# Designing a minibinder for CheW

The target is the purine-binding chemotaxis protein CheW from Granulicella aggregans: MPAEDPRAGKHLVFRLATEDFAIRVASVQEILGIMEITSVPQTVPSVKGVINLRGRVIPVIDLRLRLGFPAQAYSKQTCIVVIRTRFGDSDRFTGVIVDEVSEVVNIVAGDIQDTPDFGISTPSPYLLGMARTNDKVRILLDIEQVLRSHGPITGQP

The starting design is a 63-residue minibinder: PLESYKELKPGQWMLVLDEDGDKLPYIYRNEDGKLAMRPLNSDDEQEFDTEEELEAAFEEFSQ

A model of the two together, with the target as the first chain:
Amino acid sequence: MPAEDPRAGKHLVFRLATEDFAIRVASVQEILGIMEITSVPQTVPSVKGVINLRGRVIPVIDLRLRLGFPAQAYSKQTCIVVIRTRFGDSDRFTGVIVDEVSEVVNIVAGDIQDTPDFGISTPSPYLLGMARTNDKVRILLDIEQVLRSHGPITGQP
Amino acid sequence: PLESYKELKPGQWMLVLDEDGDKLPYIYRNEDGKLAMRPLNSDDEQEFDTEEELEAAFEEFSQ
């Protein structure tokens, strides 16, 4: 049964509000402490602007706001997690702001359950399921779906 | 990769994903410009005068 669940593998665990989320480590390019973000004219609160990372302009999204959590001031634990996604034959990079990065865990198929359609604040299309590791529950997030559902900064409504 | 710490400005930090050890040490540049490393959820900080010293310490941490 292990290795037959595509949601299994190494995950980065991070916190939004009072909940732990997990995304595949393979999607993570790097993790930076919160830094100055250059604002871009926009109407969507979750899109915070851009950062310059080694000459590359990276759009930055507040994942807390994107997933419908209340706004909160940044702290010394606040991170920008740079996500790499495939876009045609090239990579696209997006920074997502999270409250805190906790750890890397290996999630096996036996740890995973499908998410009920109720009882959580995160919209269902973004959830892959839930995992229990070391008596902690982690929400498995489809980070690519979260980012795809949010338009490019230059193409904002 | 361990190259991205070189562009940290004073007061900036990063967490490093170590492929071999799956550990997340903090690497940061203090307000004085010195590089430092600290394990996640620990106060055990090491400061370094050179990039080579930091890279050596990271190699040992990753074991």

The site consists mainly of target strands around Glu30 to Gly33 and Glu100 to Val104, with neighboring loops. A binder strand pairs with the first stretch through backbone hydrogen bonds, joining binder Trp13 to target Gly33 and binder Leu15 to target Ile31. From the binder's loops, Leu17 meets target Val25 and Val28, Leu24 meets target Glu103 and Val104, and Glu7 meets target Arg54.

Every structure and binding effect described here is computed rather than measured. Each candidate is made from, and compared with, the best design so far, called the reference.

## Candidate 1

Problem: Binder methionine 14 changes to histidine. Is predicted binding stronger or weaker?

Solution: Much weaker. Met14 sits in the pairing strand and rests against target Leu32, whereas the histidine variant cannot be placed reliably on CheW. A polar ring is probably a poor substitute for a flexible, nonpolar chain beside that leucine. Methionine stays.

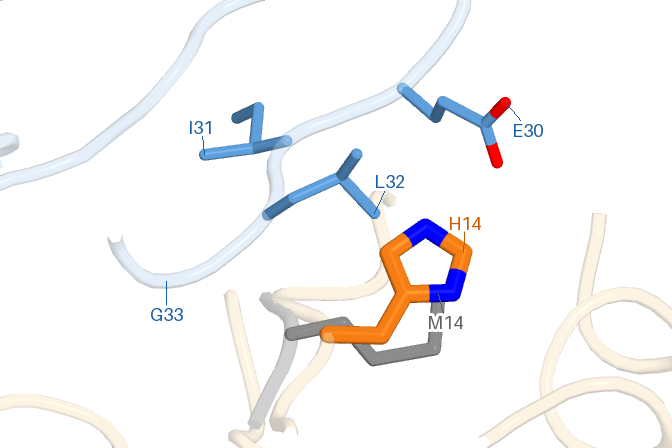
Methionine 14 to histidine near target Ile31 and Leu32, with the old side chain gray, the new one orange and target residues blue. Dashes in these pictures mark polar contacts in a single prediction; the text follows the consensus of the predictions, so the two can differ.

## Candidate 2

Problem: Will changing glutamine 12 to aspartate and leucine 24 to phenylalanine let the binder engage the target more strongly?

Solution: No, far less strongly, according to the prediction. Binder Gln12, in the strand, has no consistent target contact, while Leu24 lies against target Glu103 and Val104. After the edits, no dependable binding arrangement emerges. The ring may be too bulky or the new charge unwelcome, but their effects cannot be separated. Neither is kept.

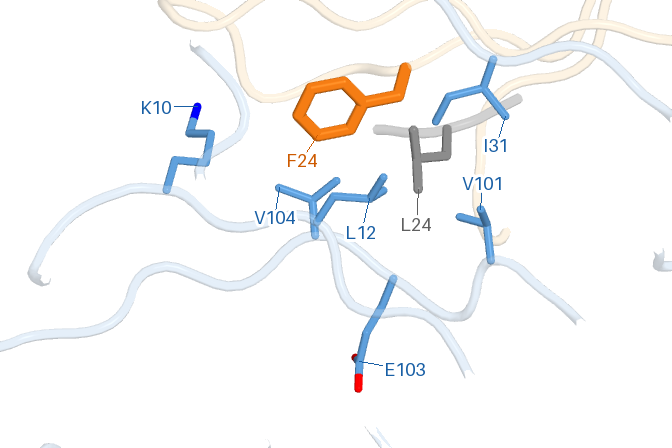
Leucine 24 to phenylalanine, with target Leu12, Val101, Glu103 and Val104.

## Candidate 3

Problem: Is binding lost when binder serine 4 changes to histidine?

Solution: No, predicted binding is preserved. Loop residue Ser4 only grazes target Glu30 and Arg54. Histidine lies against Arg54 and hydrogen-bonds to it, and binder Trp13 picks up contact with target Leu32. These additions bring no clear benefit, so the starting design remains the reference.

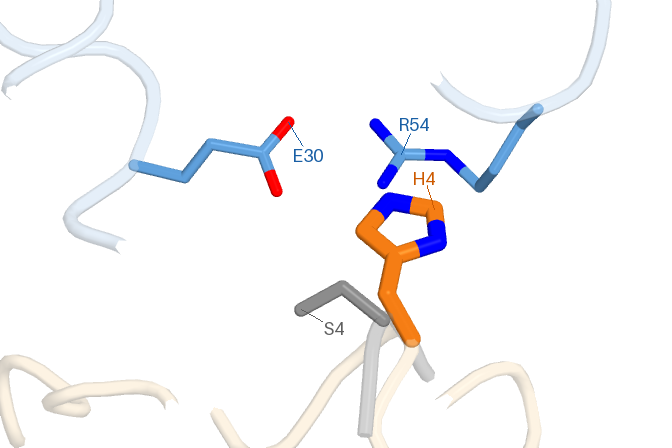
Serine 4 to histidine, with target Glu30 and Arg54.

## Candidate 4

Problem: What is the binding verdict on changing binder leucine 15 to tyrosine?

Solution: Unfavorable, with much weaker computed binding. Besides pairing its backbone with target Ile31, Leu15 nestles against target Ile31 and Val101. With tyrosine, the binder's position becomes uncertain. This nonpolar patch may lack room for the ring or a partner for its hydroxyl. Leucine stays.

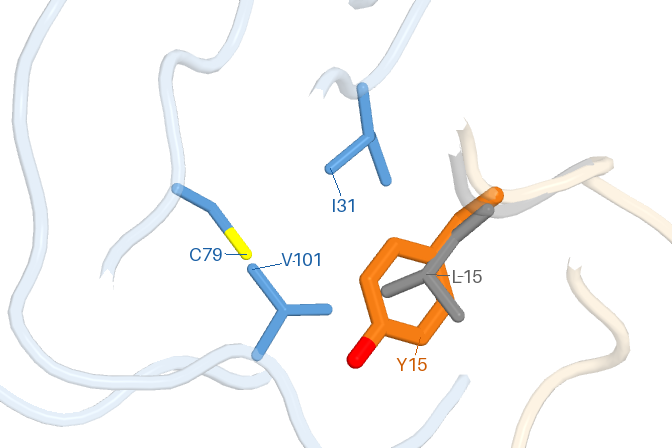
Leucine 15 to tyrosine, with target Ile31, Cys79 and Val101.

## Candidate 5

Problem: You are considering ordering the variant that changes binder leucine 40 to lysine. Does it bind better or worse than the reference?

Solution: Better; predicted binding improves. From its loop, Leu40 only brushes target Val101, Ser102 and Glu103. Lysine forms a salt bridge with target Glu100, hydrogen-bonds to the Val101 backbone and lies along Ser102. Its long chain and positive tip appear to suit polar groups that leucine cannot bond with. This candidate becomes the reference.

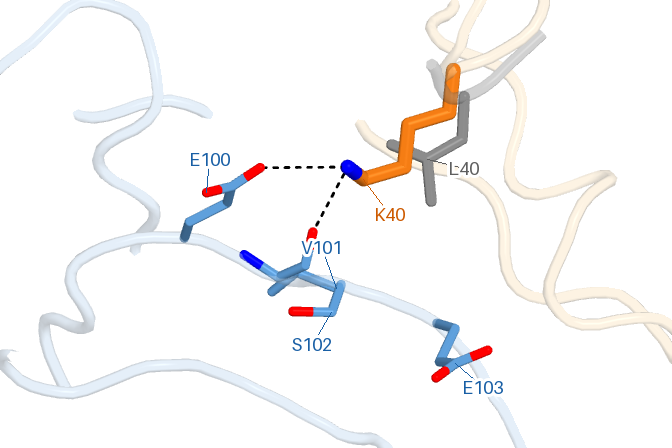
Leucine 40 to lysine, with target Glu100, Val101, Ser102 and Glu103.

## Candidate 6

Problem: Binder glutamate 19 changes to aspartate and lysine 40 to valine. Which word fits the binding, stronger or weaker?

Solution: Weaker, by a large predicted margin. Loop residue Glu19 lightly touches target Lys10, and binder Lys40 bonds with target Glu100 and Val101. The variant has no convincing fit. Valine cannot supply lysine's polar bonds, a plausible cause, though shortening residue 19 may also matter. Both edits are dropped.

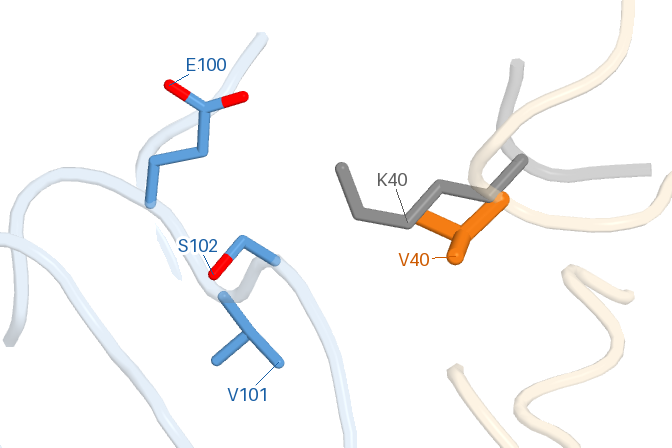
Lysine 40 to valine, with target Glu100, Val101 and Ser102.

## Candidate 7

Problem: Will changing tryptophan 13 to tyrosine and lysine 40 to isoleucine give the binder a stronger hold?

Solution: No, the modelled hold is far weaker. In the reference, Trp13 covers target Gly33 and Cys79, and Lys40 reaches target Glu100. The variant's placement is too uncertain to assign contacts. Tyrosine offers a smaller aromatic surface and isoleucine has no charge, so either could be responsible. The reference stands.

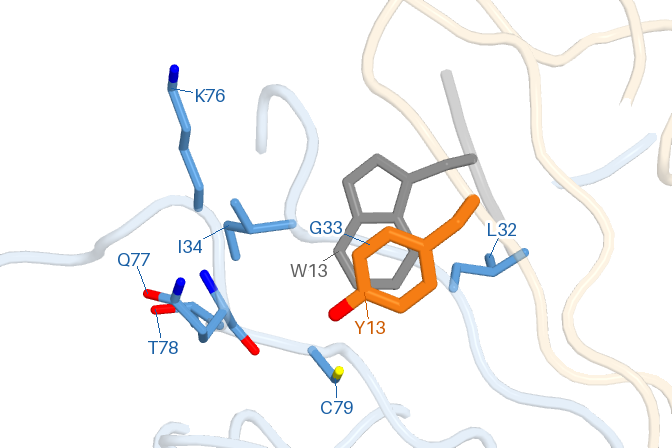
Tryptophan 13 to tyrosine, with target Leu32, Gly33 and Cys79.

## Candidate 8

Problem: Is binding lost when binder aspartate 20 changes to glycine?

Solution: Yes, predicted binding declines sharply. Asp20 has no regular target partner in this reference, yet the glycine variant finds no reliable position. Direct contacts do not explain this. Glycine may loosen the loop that also carries binder Leu17 and Leu24. Aspartate stays.

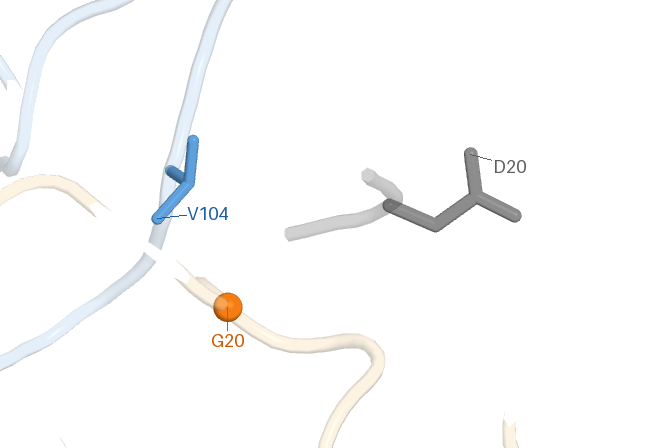
Aspartate 20 to glycine near target Val104, with the variant laid onto the earlier design's pose.

## Candidate 9

Problem: What is the verdict on changing binder leucine 15 to serine?

Solution: Unfavorable, as binding is expected to be much weaker. Serine is small and polar, unlikely to cover target Ile31 and Val101 as leucine does, and no well-defined complex results. Together with the tyrosine outcome, this suggests that the position needs a nonpolar side chain of about leucine's size. The edit is discarded.

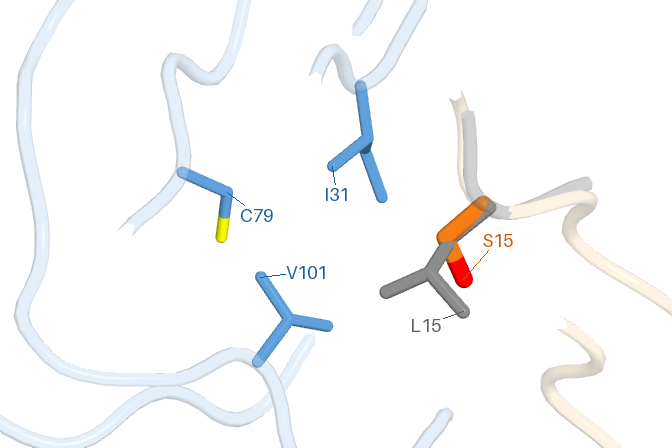
Leucine 15 to serine, with target Ile31, Cys79 and Val101.

## Candidate 10

Problem: A variant you could order changes binder serine 4 to methionine and tryptophan 13 to asparagine. Does it bind better or worse than the reference?

Solution: Worse; computed binding drops steeply. Ser4 is at the fringe of the site, while Trp13 rests on target Gly33 and Cys79. The variant yields no trustworthy arrangement. Losing the broad tryptophan ring is the likelier cause, although that edit is not tested alone. Neither edit is kept.

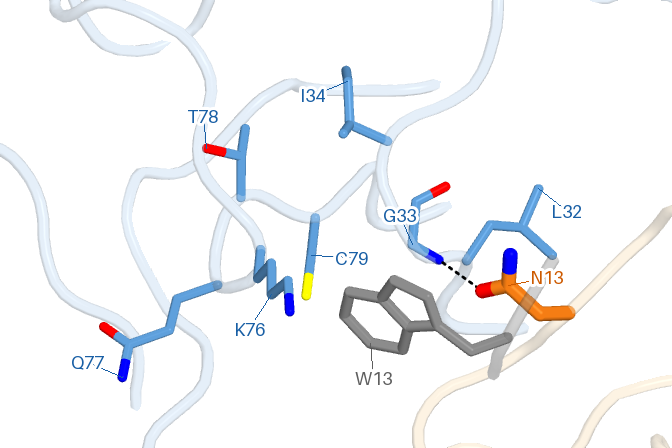
Tryptophan 13 to asparagine, with target Leu32, Gly33 and Cys79.

## Candidate 11

Problem: Binder glutamate 7 changes to serine. Pick the word for its binding: stronger or weaker?

Solution: Stronger, in the prediction. Both residues lie against target Arg54 from a binder loop, so the contacts leave the gain unexplained. Glutamate might seem the natural partner for arginine, but it shows no salt bridge here, and nearby opposite charges do not guarantee a benefit. Ser7 joins Lys40 in the reference.

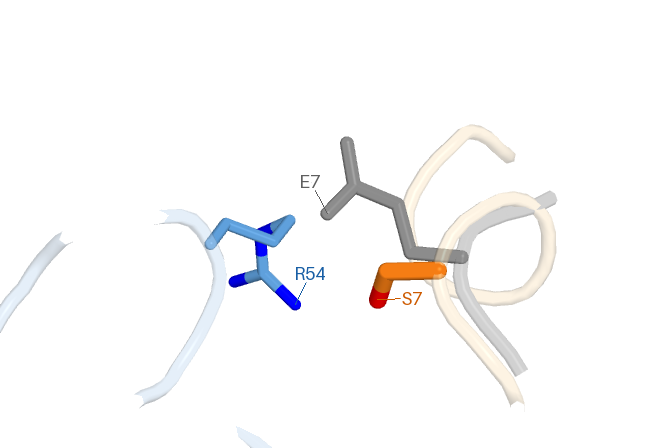
Glutamate 7 to serine, with target Arg54.

## Candidate 12

Problem: Will changing aspartate 22 to glycine and phenylalanine 58 to tyrosine let the binder engage CheW more strongly?

Solution: Yes, it is predicted to engage more strongly. Loop residue Asp22 leans on target Val104, which glycine only skims. Position 58, in the binder's helix, makes no lasting target contact with either ring. Glycine might let the loop settle differently, or tyrosine might support the fold, but neither can be credited alone. Both enter the reference.

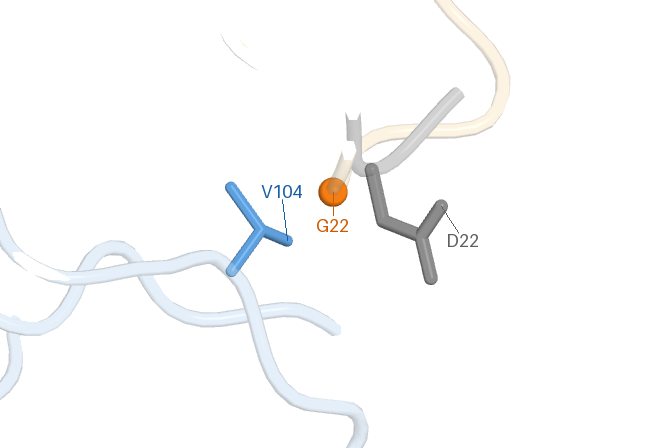
Aspartate 22 to glycine, with target Val104.

## Candidate 13

Problem: Is binding lost on changing binder serine 4 to glycine and asparagine 41 to histidine?

Solution: No, modelled binding is preserved. Gly4 gives up serine's faint contact with target Glu30 but still grazes Arg54. His41 just reaches target Ser102, where asparagine has no steady partner. Both loop positions seem peripheral, and the reference is unchanged.

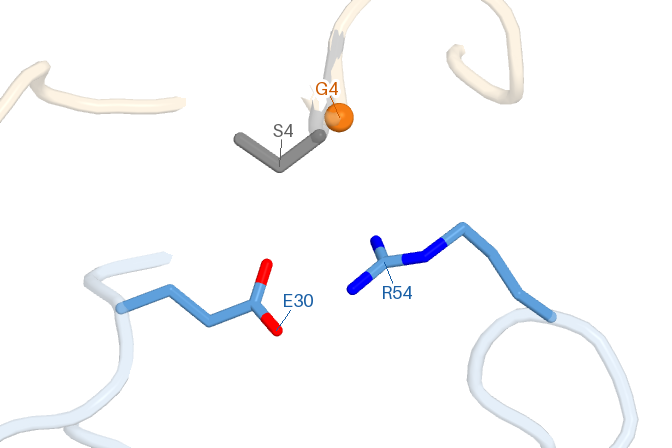
Serine 4 to glycine, with target Glu30 and Arg54.

## Candidate 14

Problem: What is the binding verdict on changing binder methionine 14 to valine and leucine 24 to tryptophan?

Solution: Unfavorable, with far weaker predicted binding. Val14 keeps methionine's contact with target Leu32. Leu24 rests on target Glu103 in this reference, whereas tryptophan spreads across target Leu12 and Val101 through Val104. Binder Trp13 also gains contact with Leu32, but binder Asp20 loses a backbone hydrogen bond that the reference now makes with target Lys10.

The large ring may displace the loop, though valine could share the blame. Broader contact need not mean a better fit, and both edits are dropped.

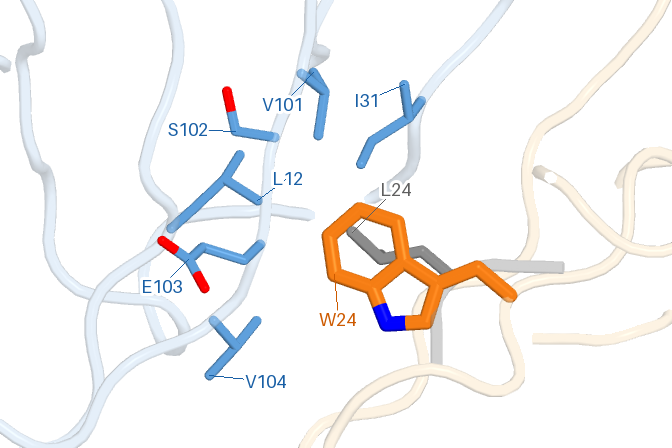
Leucine 24 to tryptophan, with target Leu12, Ile31 and Val101 through Val104.

## Candidate 15

Problem: You could order a variant changing only binder serine 4 to glycine. Does it bind better or worse than the reference?

Solution: Neither; expected binding is about the same. Again the light touch on target Glu30 disappears and that on Arg54 remains. With the edit isolated, the serine side chain appears to contribute little. The reference keeps Ser4.

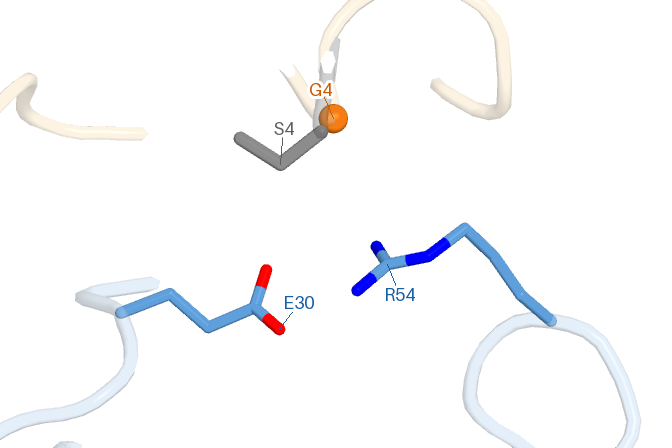
Serine 4 to glycine, beside target Glu30 and Arg54.

## Candidate 16

Problem: Binder aspartate 20 changes to glutamate and serine 62 to asparagine. Is binding stronger or weaker?

Solution: Neither; it is computed to be about equal. Glu20 retains the backbone hydrogen bond with target Lys10, and helix position 62 has no stable target contact before or after. Unlike glycine, glutamate keeps the negative charge and similar backbone flexibility, which may explain the tolerance. Neither edit is carried forward.

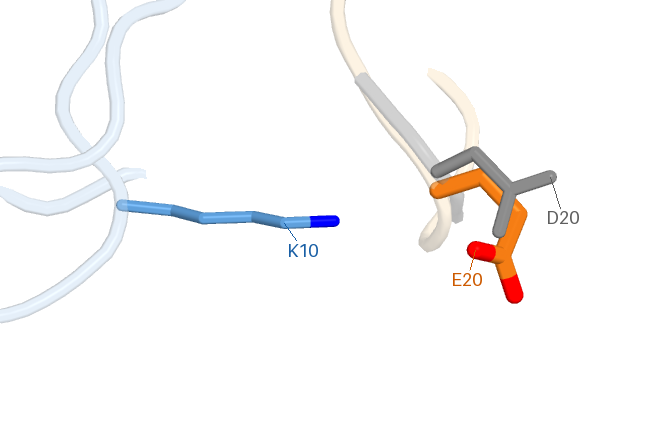
Aspartate 20 to glutamate, with target Lys10.

## Candidate 17

Problem: Will changing proline 25 to valine let the binder engage the target more strongly?

Solution: No, about as strongly in the prediction. Neither residue at this loop position consistently touches CheW. Elsewhere, binder Leu24 gains contact with target Leu12, and binder Lys40 regains the salt bridge with target Glu100, which the reference no longer shows. These shifts give no clear advantage, so proline stays.

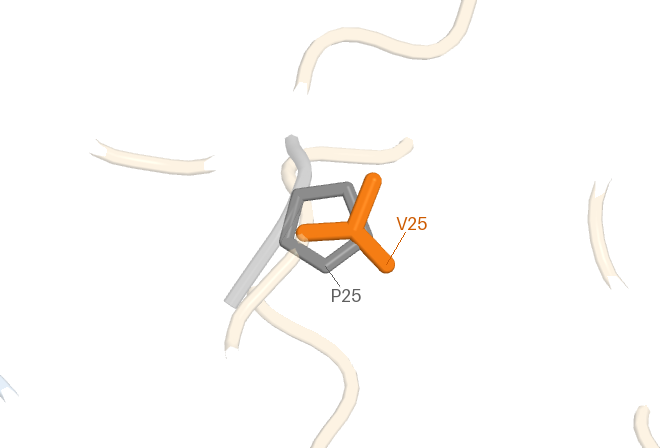
Proline 25 to valine, with no target residue close enough to be drawn.

## The overall best design

Candidate 12 is the best design: PLESYKSLKPGQWMLVLDEDGGKLPYIYRNEDGKLAMRPKNSDDEQEFDTEEELEAAYEEFSQ

It changes glutamate 7 to serine, aspartate 22 to glycine, leucine 40 to lysine and phenylalanine 58 to tyrosine. Its predicted binding is far better than the starting design's, with moderate confidence in the modelled interface.

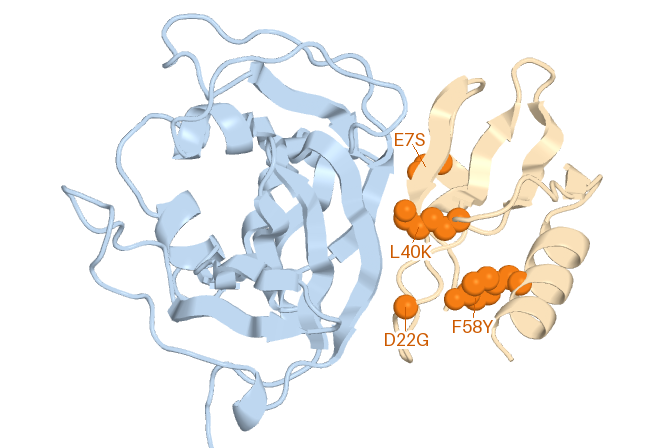
The final complex, with the target pale blue, the binder pale orange and side chains that differ from the start as orange spheres.

## What CheW wants from a binder

The predictions favor a binder strand paired with target Ile31 and Gly33 and carrying largely nonpolar side chains: Trp13 against target Gly33 and Cys79, Met14 against Leu32, and Leu15 against Ile31 and Val101. Avoid histidine at 14 and tyrosine or serine at 15. The case for keeping Trp13, and for avoiding aromatic rings in place of Leu24, rests on paired edits. Binder Leu17 covers target Val25 and Val28 but is never varied.

Around this core, the predictions favor lysine at binder position 40, reaching the target's Val101 backbone and Ser102, although its salt bridge with Glu100 comes and goes. They prefer serine to glutamate at 7 and support Gly22 with Tyr58 as a pair. Position 4 accepts serine, histidine or glycine. Binder Glu19 and Asp20 make backbone hydrogen bonds with target Lys10, and in that loop the predictions favor keeping an acidic residue at 20 and avoiding glycine there.